Side-chain changes in a minibinder against a DUF3010 domain-containing protein

The surface that the binder covers on this gammaproteobacterial DUF3010 domain-containing protein comprises an exposed strand, the turn before it, a separate loop and nearby helical residues. All structures are models, and every gain, loss or tie in binding is computed rather than measured.

Target sequence: MKICAVELRSNEAVICLLSKSNGLFDIPECRAQKFIMQDSLNNEEMKKFQQTFQKLLNDYNVDRVVIRTRETRGKFAGSAVGFKLEAALQLIDGVEVDFMTNQEIKERLKRNPLGIEFRATGLRQFQEAAFMTGYAYLSK

Starting design: DRFTNHIIEVRLKGKYAVIQIYDLGGKLKYFNTLNLRQASEYSEEIRNDPGFRSLYLKLKPVVDQMRRDAQ

Backbone model:
């Protein structure tokens, strides 16, 4: 199974492709590491984000998008722009979107700790949260 | 052998075997972390894929020995 793991923060969607098959993880090549929303009140920019994301999923034969949930209220609530990007991803035709709560990620990482150093992945440091979300999702 | 040109590293970390598989250029190609006190999910999935059979034959004895030593 190949997934696109997504961390939504500030005005950005940070992504990481991750695959697990035959009991082994691998990190597929990907042309993009994040998408930045400059003006979420601009209808064409929002449509472009959605279209560009859909094309990436198709080009890399991604089976599923996995998004880390964020709080909607309180001191640590996710950004409004981030929730707009989340909704845009959910609305892409032909794309299956699943969610991972912080609690679910924590529980799966407890059962399936990451034994490698993150640095060994070759990913950019800002992708770590997206990577760990995808790793937890593909773990049992 | 599909993995003849790969470097396979298996390290013990507590009750876990940490598997890292590199190409000759040093790029990490595959990885997992196996709980040595549980049935190996790794062995079942790889056994059923002929493209990964040689990796299974190389990894299984090492992981099995680590599992015995950890008991």

In the 71-residue starting design, the third strand pairs with the target backbone at Phe25. The binder also covers target Asn22 to Leu24 and lies along the loop from Pro113 to Ile116. Each mutant is built on the current lead and replaces it only if predicted to be better.

(1) Once G25K and K60R are introduced, the predicted interaction strengthens greatly, and this mutant becomes the current lead. Neither the loop position nor the second-helix position touches the target steadily, before or after. Binder Phe3 gains target Leu24 and binder Asp49 loses its hydrogen bond to target Asn22, among other shifts, but these do not clearly explain the gain.

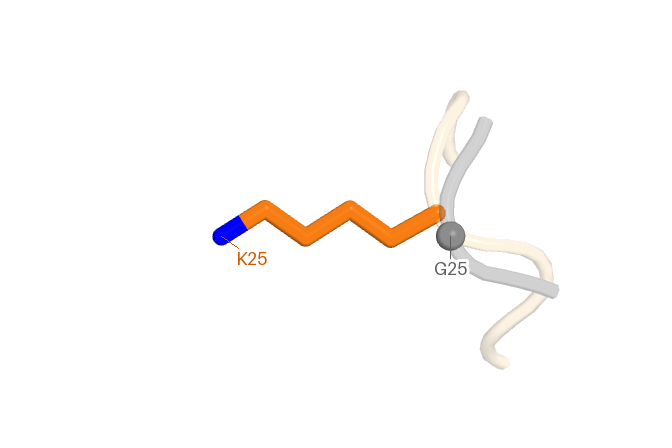
G25K, with no target residue near enough to draw; close-ups show old side chains in gray, new ones in orange and target residues in blue. Each close-up shows one of several predicted models, with close polar atoms joined by dashes; the discussion ignores those that don't recur across predictions.

(2) The computed effect of V18A with L28V is about neutral, and neither is kept. Binder Ala18 only grazes target Gly115, while binder Val28 still rests on target Ala120. New contacts elsewhere may offset the trimming.

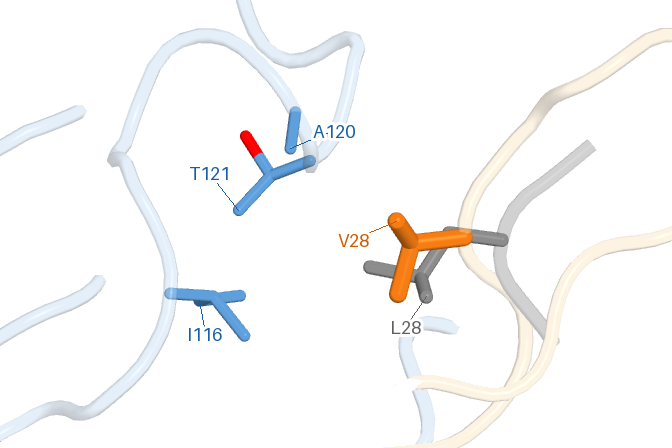
L28V with target Ile116, Ala120 and Thr121.

(3) In the F3E and F31L mutant, predicted recognition is far poorer than in the current lead. No reliable complex emerges. Binder Phe3 lay on target Leu24, and binder Phe31, on the pairing strand, lay against target Phe25, Ile27, Ile116, Phe131 and Tyr135. Either lost ring could be responsible.

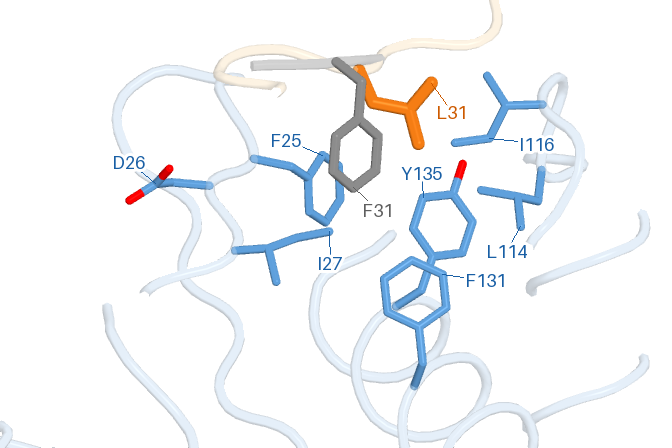
F31L with target Phe25, Ile116, Phe131 and Tyr135.

(4) For D64E, the predicted result is approximate parity, so the current lead stands. This second-helix position keeps its charge and has no steady target contact in either form.

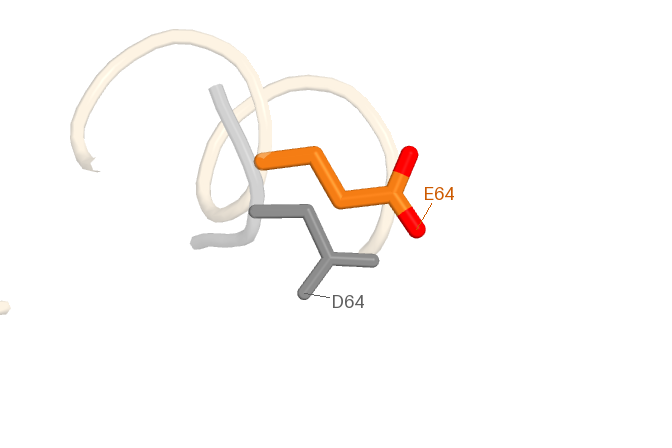
D64E, with no target residue near enough to draw.

(5) F31S is predicted to reduce binding severely. The model finds no convincing placement for the binder. A small polar serine presumably leaves bare the hydrophobic patch that the ring covered.

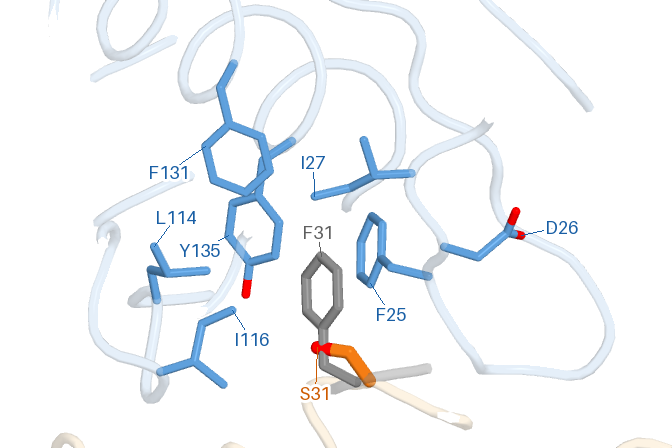
F31S, overlaid on the earlier design's pose, with target Phe25, Ile116 and Tyr135.

(6) Once F31R and F52S are introduced, the modelled interaction weakens sharply. The binding mode becomes uncertain. Arginine would bring charge to the hydrophobic patch, and serine removes the binder ring that lay on target Asn22; their effects cannot be separated.

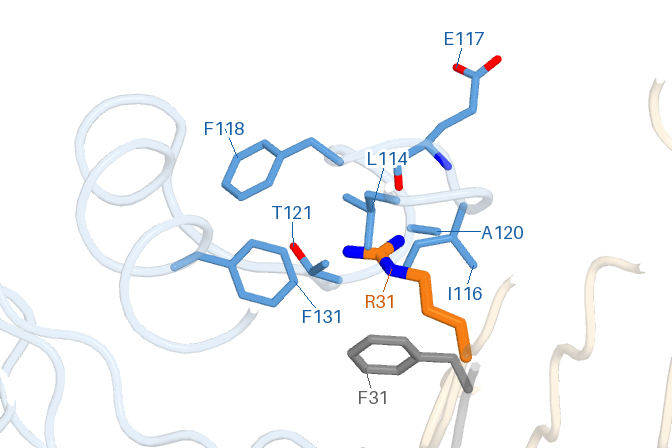
F31R, overlaid on the earlier design's pose, with target Leu114, Ile116 and Phe131.

(7) The predicted effect of T33V is a large reduction. Binder Thr33, on the third strand, hydrogen-bonds to the backbone of target Gly115, whereas valine merely brushes that loop and Tyr135. As the two side chains are similar in size, the missing hydroxyl is the likely cause.

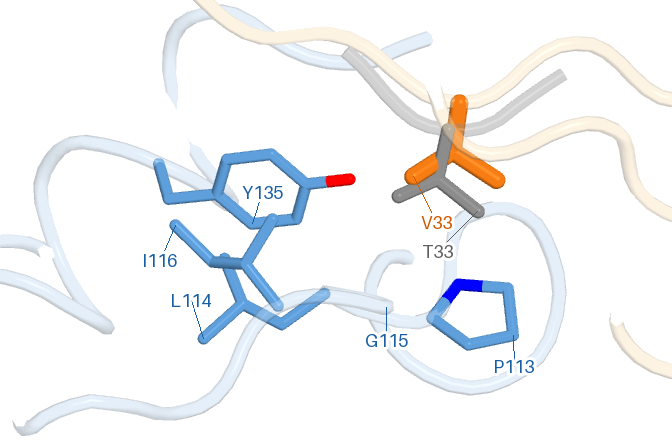
T33V with target Pro113, Leu114, Gly115 and Tyr135.

(8) With F3R and T33L, computed recognition is much poorer. No dependable pose remains. Leucine also lacks the hydroxyl, and arginine replaces the ring on target Leu24, so both may contribute.

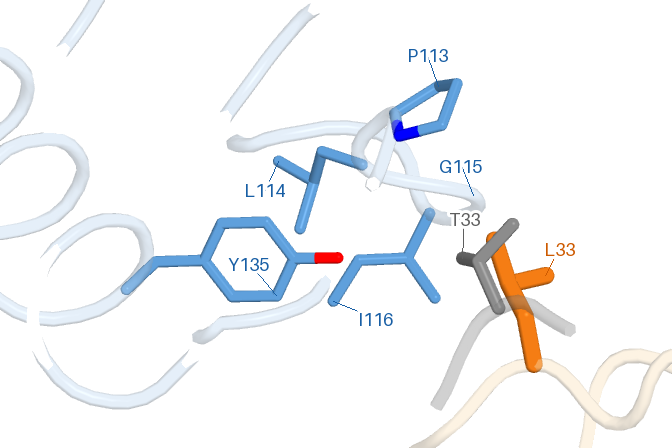
T33L with target Leu114, Gly115 and Ile116.

(9) For K27E with Y30I, the predicted result is a large loss. Reversing the charge in this binder loop removes a salt bridge to target Glu29. On the third strand, binder Ile30 keeps target Leu24 but misses Asp26, which tyrosine reached. Binder Phe3 and Ile21 also leave target Leu24.

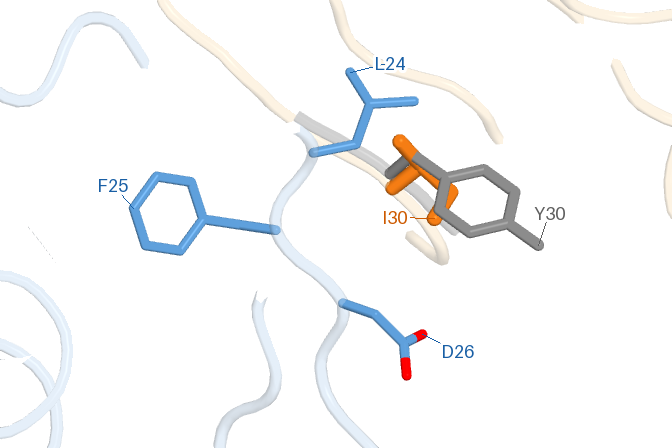
Y30I with target Leu24, Phe25 and Asp26.

(10) F3W with F31W is expected to reduce binding greatly. Binder Trp3 keeps target Leu24, and binder Trp31 retains the strand pairing while adding target Asp26 and Leu114. However, binder Thr33 shifts its hydrogen bond from the backbone of target Gly115 to that of Leu114, suggesting that the added bulk disturbs the fit.

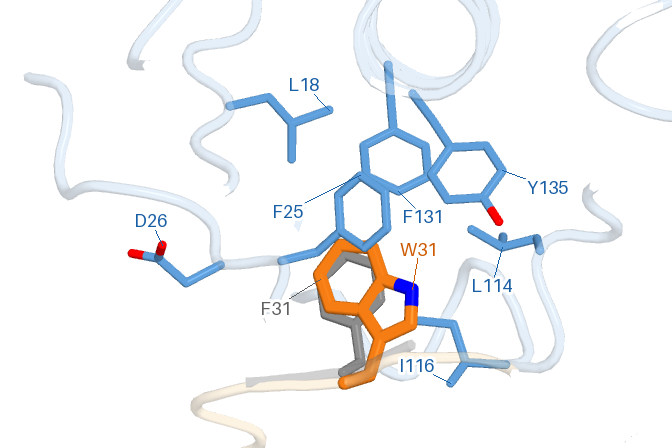
F31W with target Phe25, Asp26, Leu114 and Phe131.

(11) Once Q20Y and F31Y are introduced, the predicted interaction weakens drastically. The complex cannot be modelled with confidence. A ring may crowd target Ile116, where binder Gln20 rested from the second strand, or the new hydroxyl at binder position 31 may be poorly accommodated.

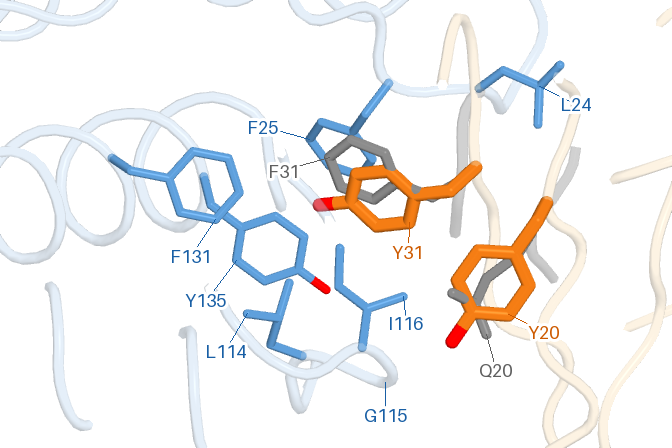
F31Y and Q20Y with target Phe25, Ile116 and Tyr135.

(12) The computed effect of Q20T with L28E is a steep reduction. The shorter binder Thr20 scarcely reaches target Ile116, and binder Glu28 gives up leucine's nonpolar contact with target Ala120. The salt bridge to target Glu29 also disappears.

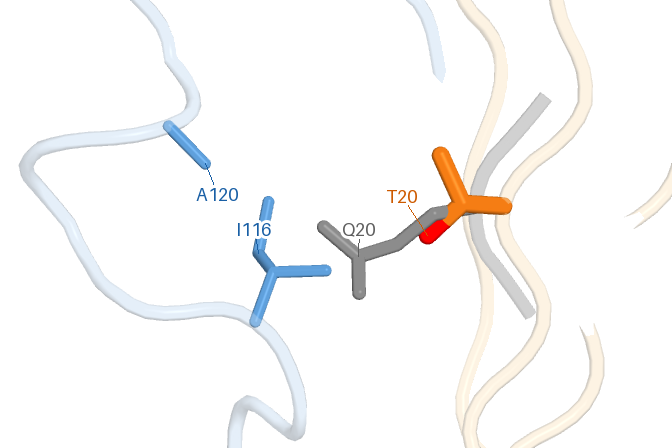
Q20T with target Ile116 and Ala120.

(13) In the R2K and K13R mutant, predicted recognition is poorer. Both changes preserve charge, yet the faint contacts of binder position 2 with target Asn22 and of first-strand position 13 with target Gly115 vanish. Binder Phe3 and Ile21 also lose target Leu24, which may matter more.

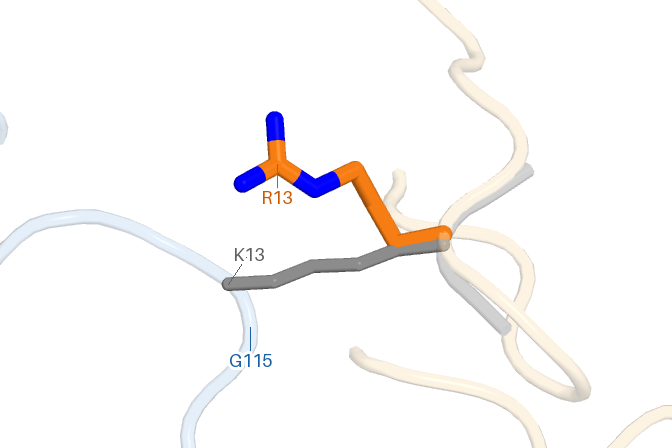
K13R with target Gly115.

(14) For F31M, the predicted result is a gain, and this mutant becomes the current lead. Methionine keeps the strand pairing and target Phe25, Ile116 and Tyr135, but loses Ile27 and Phe131. Binder Lys13 and Gln38 now hydrogen-bond to the target's Gly115 backbone and Asn112, respectively. A flexible hydrophobic side chain may let the binder settle against this loop.

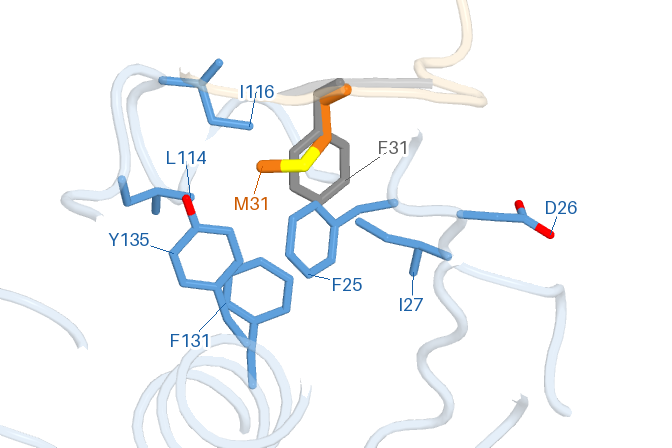
F31M with target Phe25, Ile27, Ile116, Phe131 and Tyr135.

(15) V18L is predicted to reduce binding. Leucine still touches target Gly115 from the second strand, but neighboring binder Ile19 loses target Leu24. The larger side chain may shift the strand.

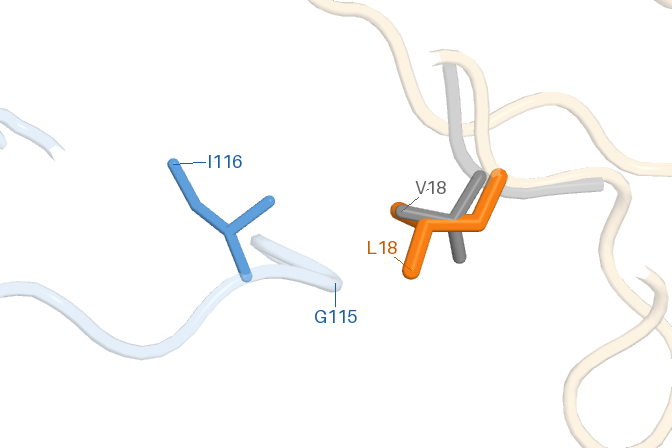
V18L with target Gly115 and Ile116.

(16) Once V18T and L55M are introduced, the modelled interaction weakens greatly. No trustworthy pose is found. Threonine adds polarity beside target Gly115, while methionine replaces the second-helix leucine that lay on target Leu24.

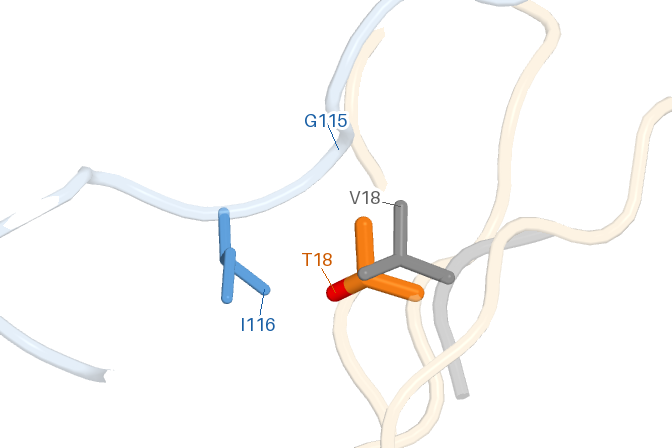
V18T with target Gly115 and Ile116.

(17) The predicted effect of V18T with K27D is a reduction. Binder Thr18 still contacts target Gly115, but binder Asp27 puts a like charge near target Glu29 in place of the salt bridge. Since a pose survives with Thr18 here, L55M probably contributed to the previous, larger loss.

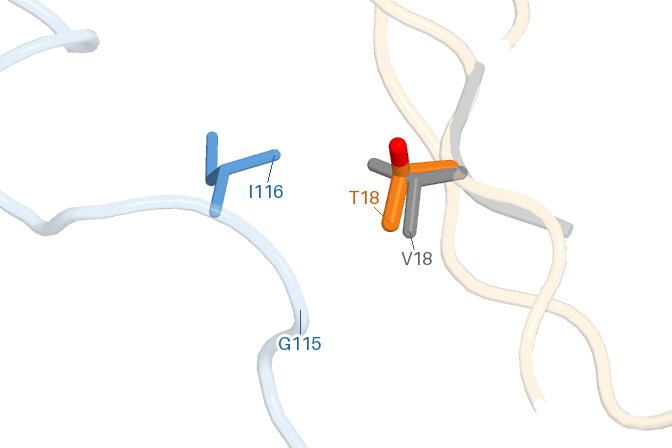
V18T with target Gly115 and Ile116.

(18) With Y22L and M31F, predicted recognition improves, and this mutant becomes the current lead. The restored binder Phe31 regains target Ile27 and Phe131, and binder Thr33 adds a backbone hydrogen bond with target Asn112. Only Y22L distinguishes this design from mutant 1, which implicates it in the gain, although this second-strand position has no steady target contact with either residue.

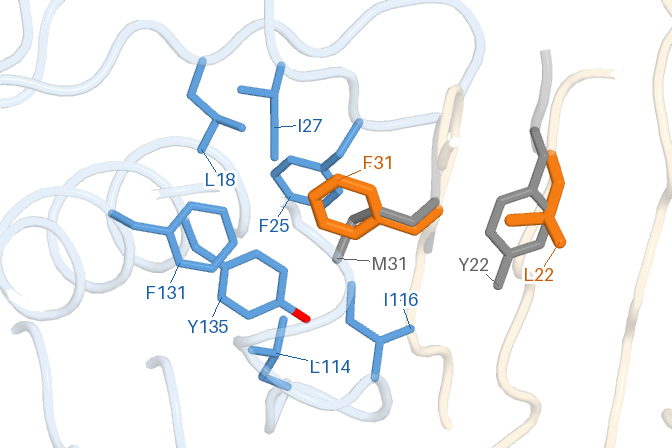
M31F and Y22L with target Phe25, Ile27, Phe131 and Tyr135.

(19) For F3V with L55I, the predicted result is a large loss. Both binder positions lose target Leu24, perhaps because β-branched side chains lack the reach. Binder Phe52 picks up that contact, but hydrogen bonds from binder Lys13, Thr33 and Gln38 to the target loop are lost.

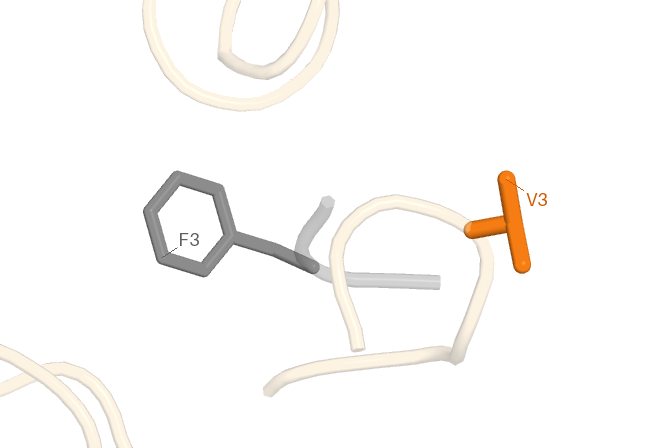
F3V, with the old binder overlaid on the new pose and no target residue near enough to draw.

The best design overall is mutant 18, which carries Y22L, G25K and K60R. It has a confidently modelled interface and is predicted to bind far better than the starting design, although none of these changes made a steady target contact when introduced.

Final design: DRFTNHIIEVRLKGKYAVIQILDLKGKLKYFNTLNLRQASEYSEEIRNDPGFRSLYLKLRPVVDQMRRDAQ

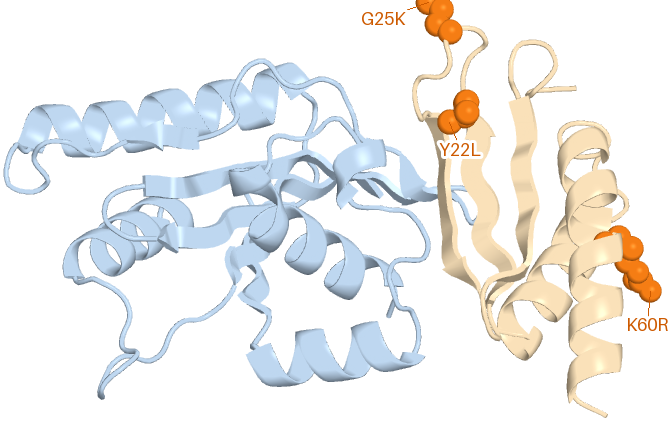
The final complex, with the target in pale blue, the binder in pale orange and side chains that differ from the start as orange spheres.

The predictions favor a binder that pairs with the backbone of target Phe25 and covers the adjoining hydrophobic patch with phenylalanine or methionine at position 31. Serine is strongly disfavored there, while leucine, arginine, tyrosine and tryptophan fare poorly in double mutants. Along the target loop, they favor threonine at binder position 33 for its hydrogen bond to Gly115, and a compact side chain such as valine, rather than leucine, at position 18.

On evidence from paired changes, they also favor keeping binder Phe3, Tyr30 and Leu55 around target Leu24, binder Gln20 against target Ile116, and a nonpolar residue at binder position 28 against target Ala120. Acidic residues at binder position 27, near target Glu29, appear best avoided.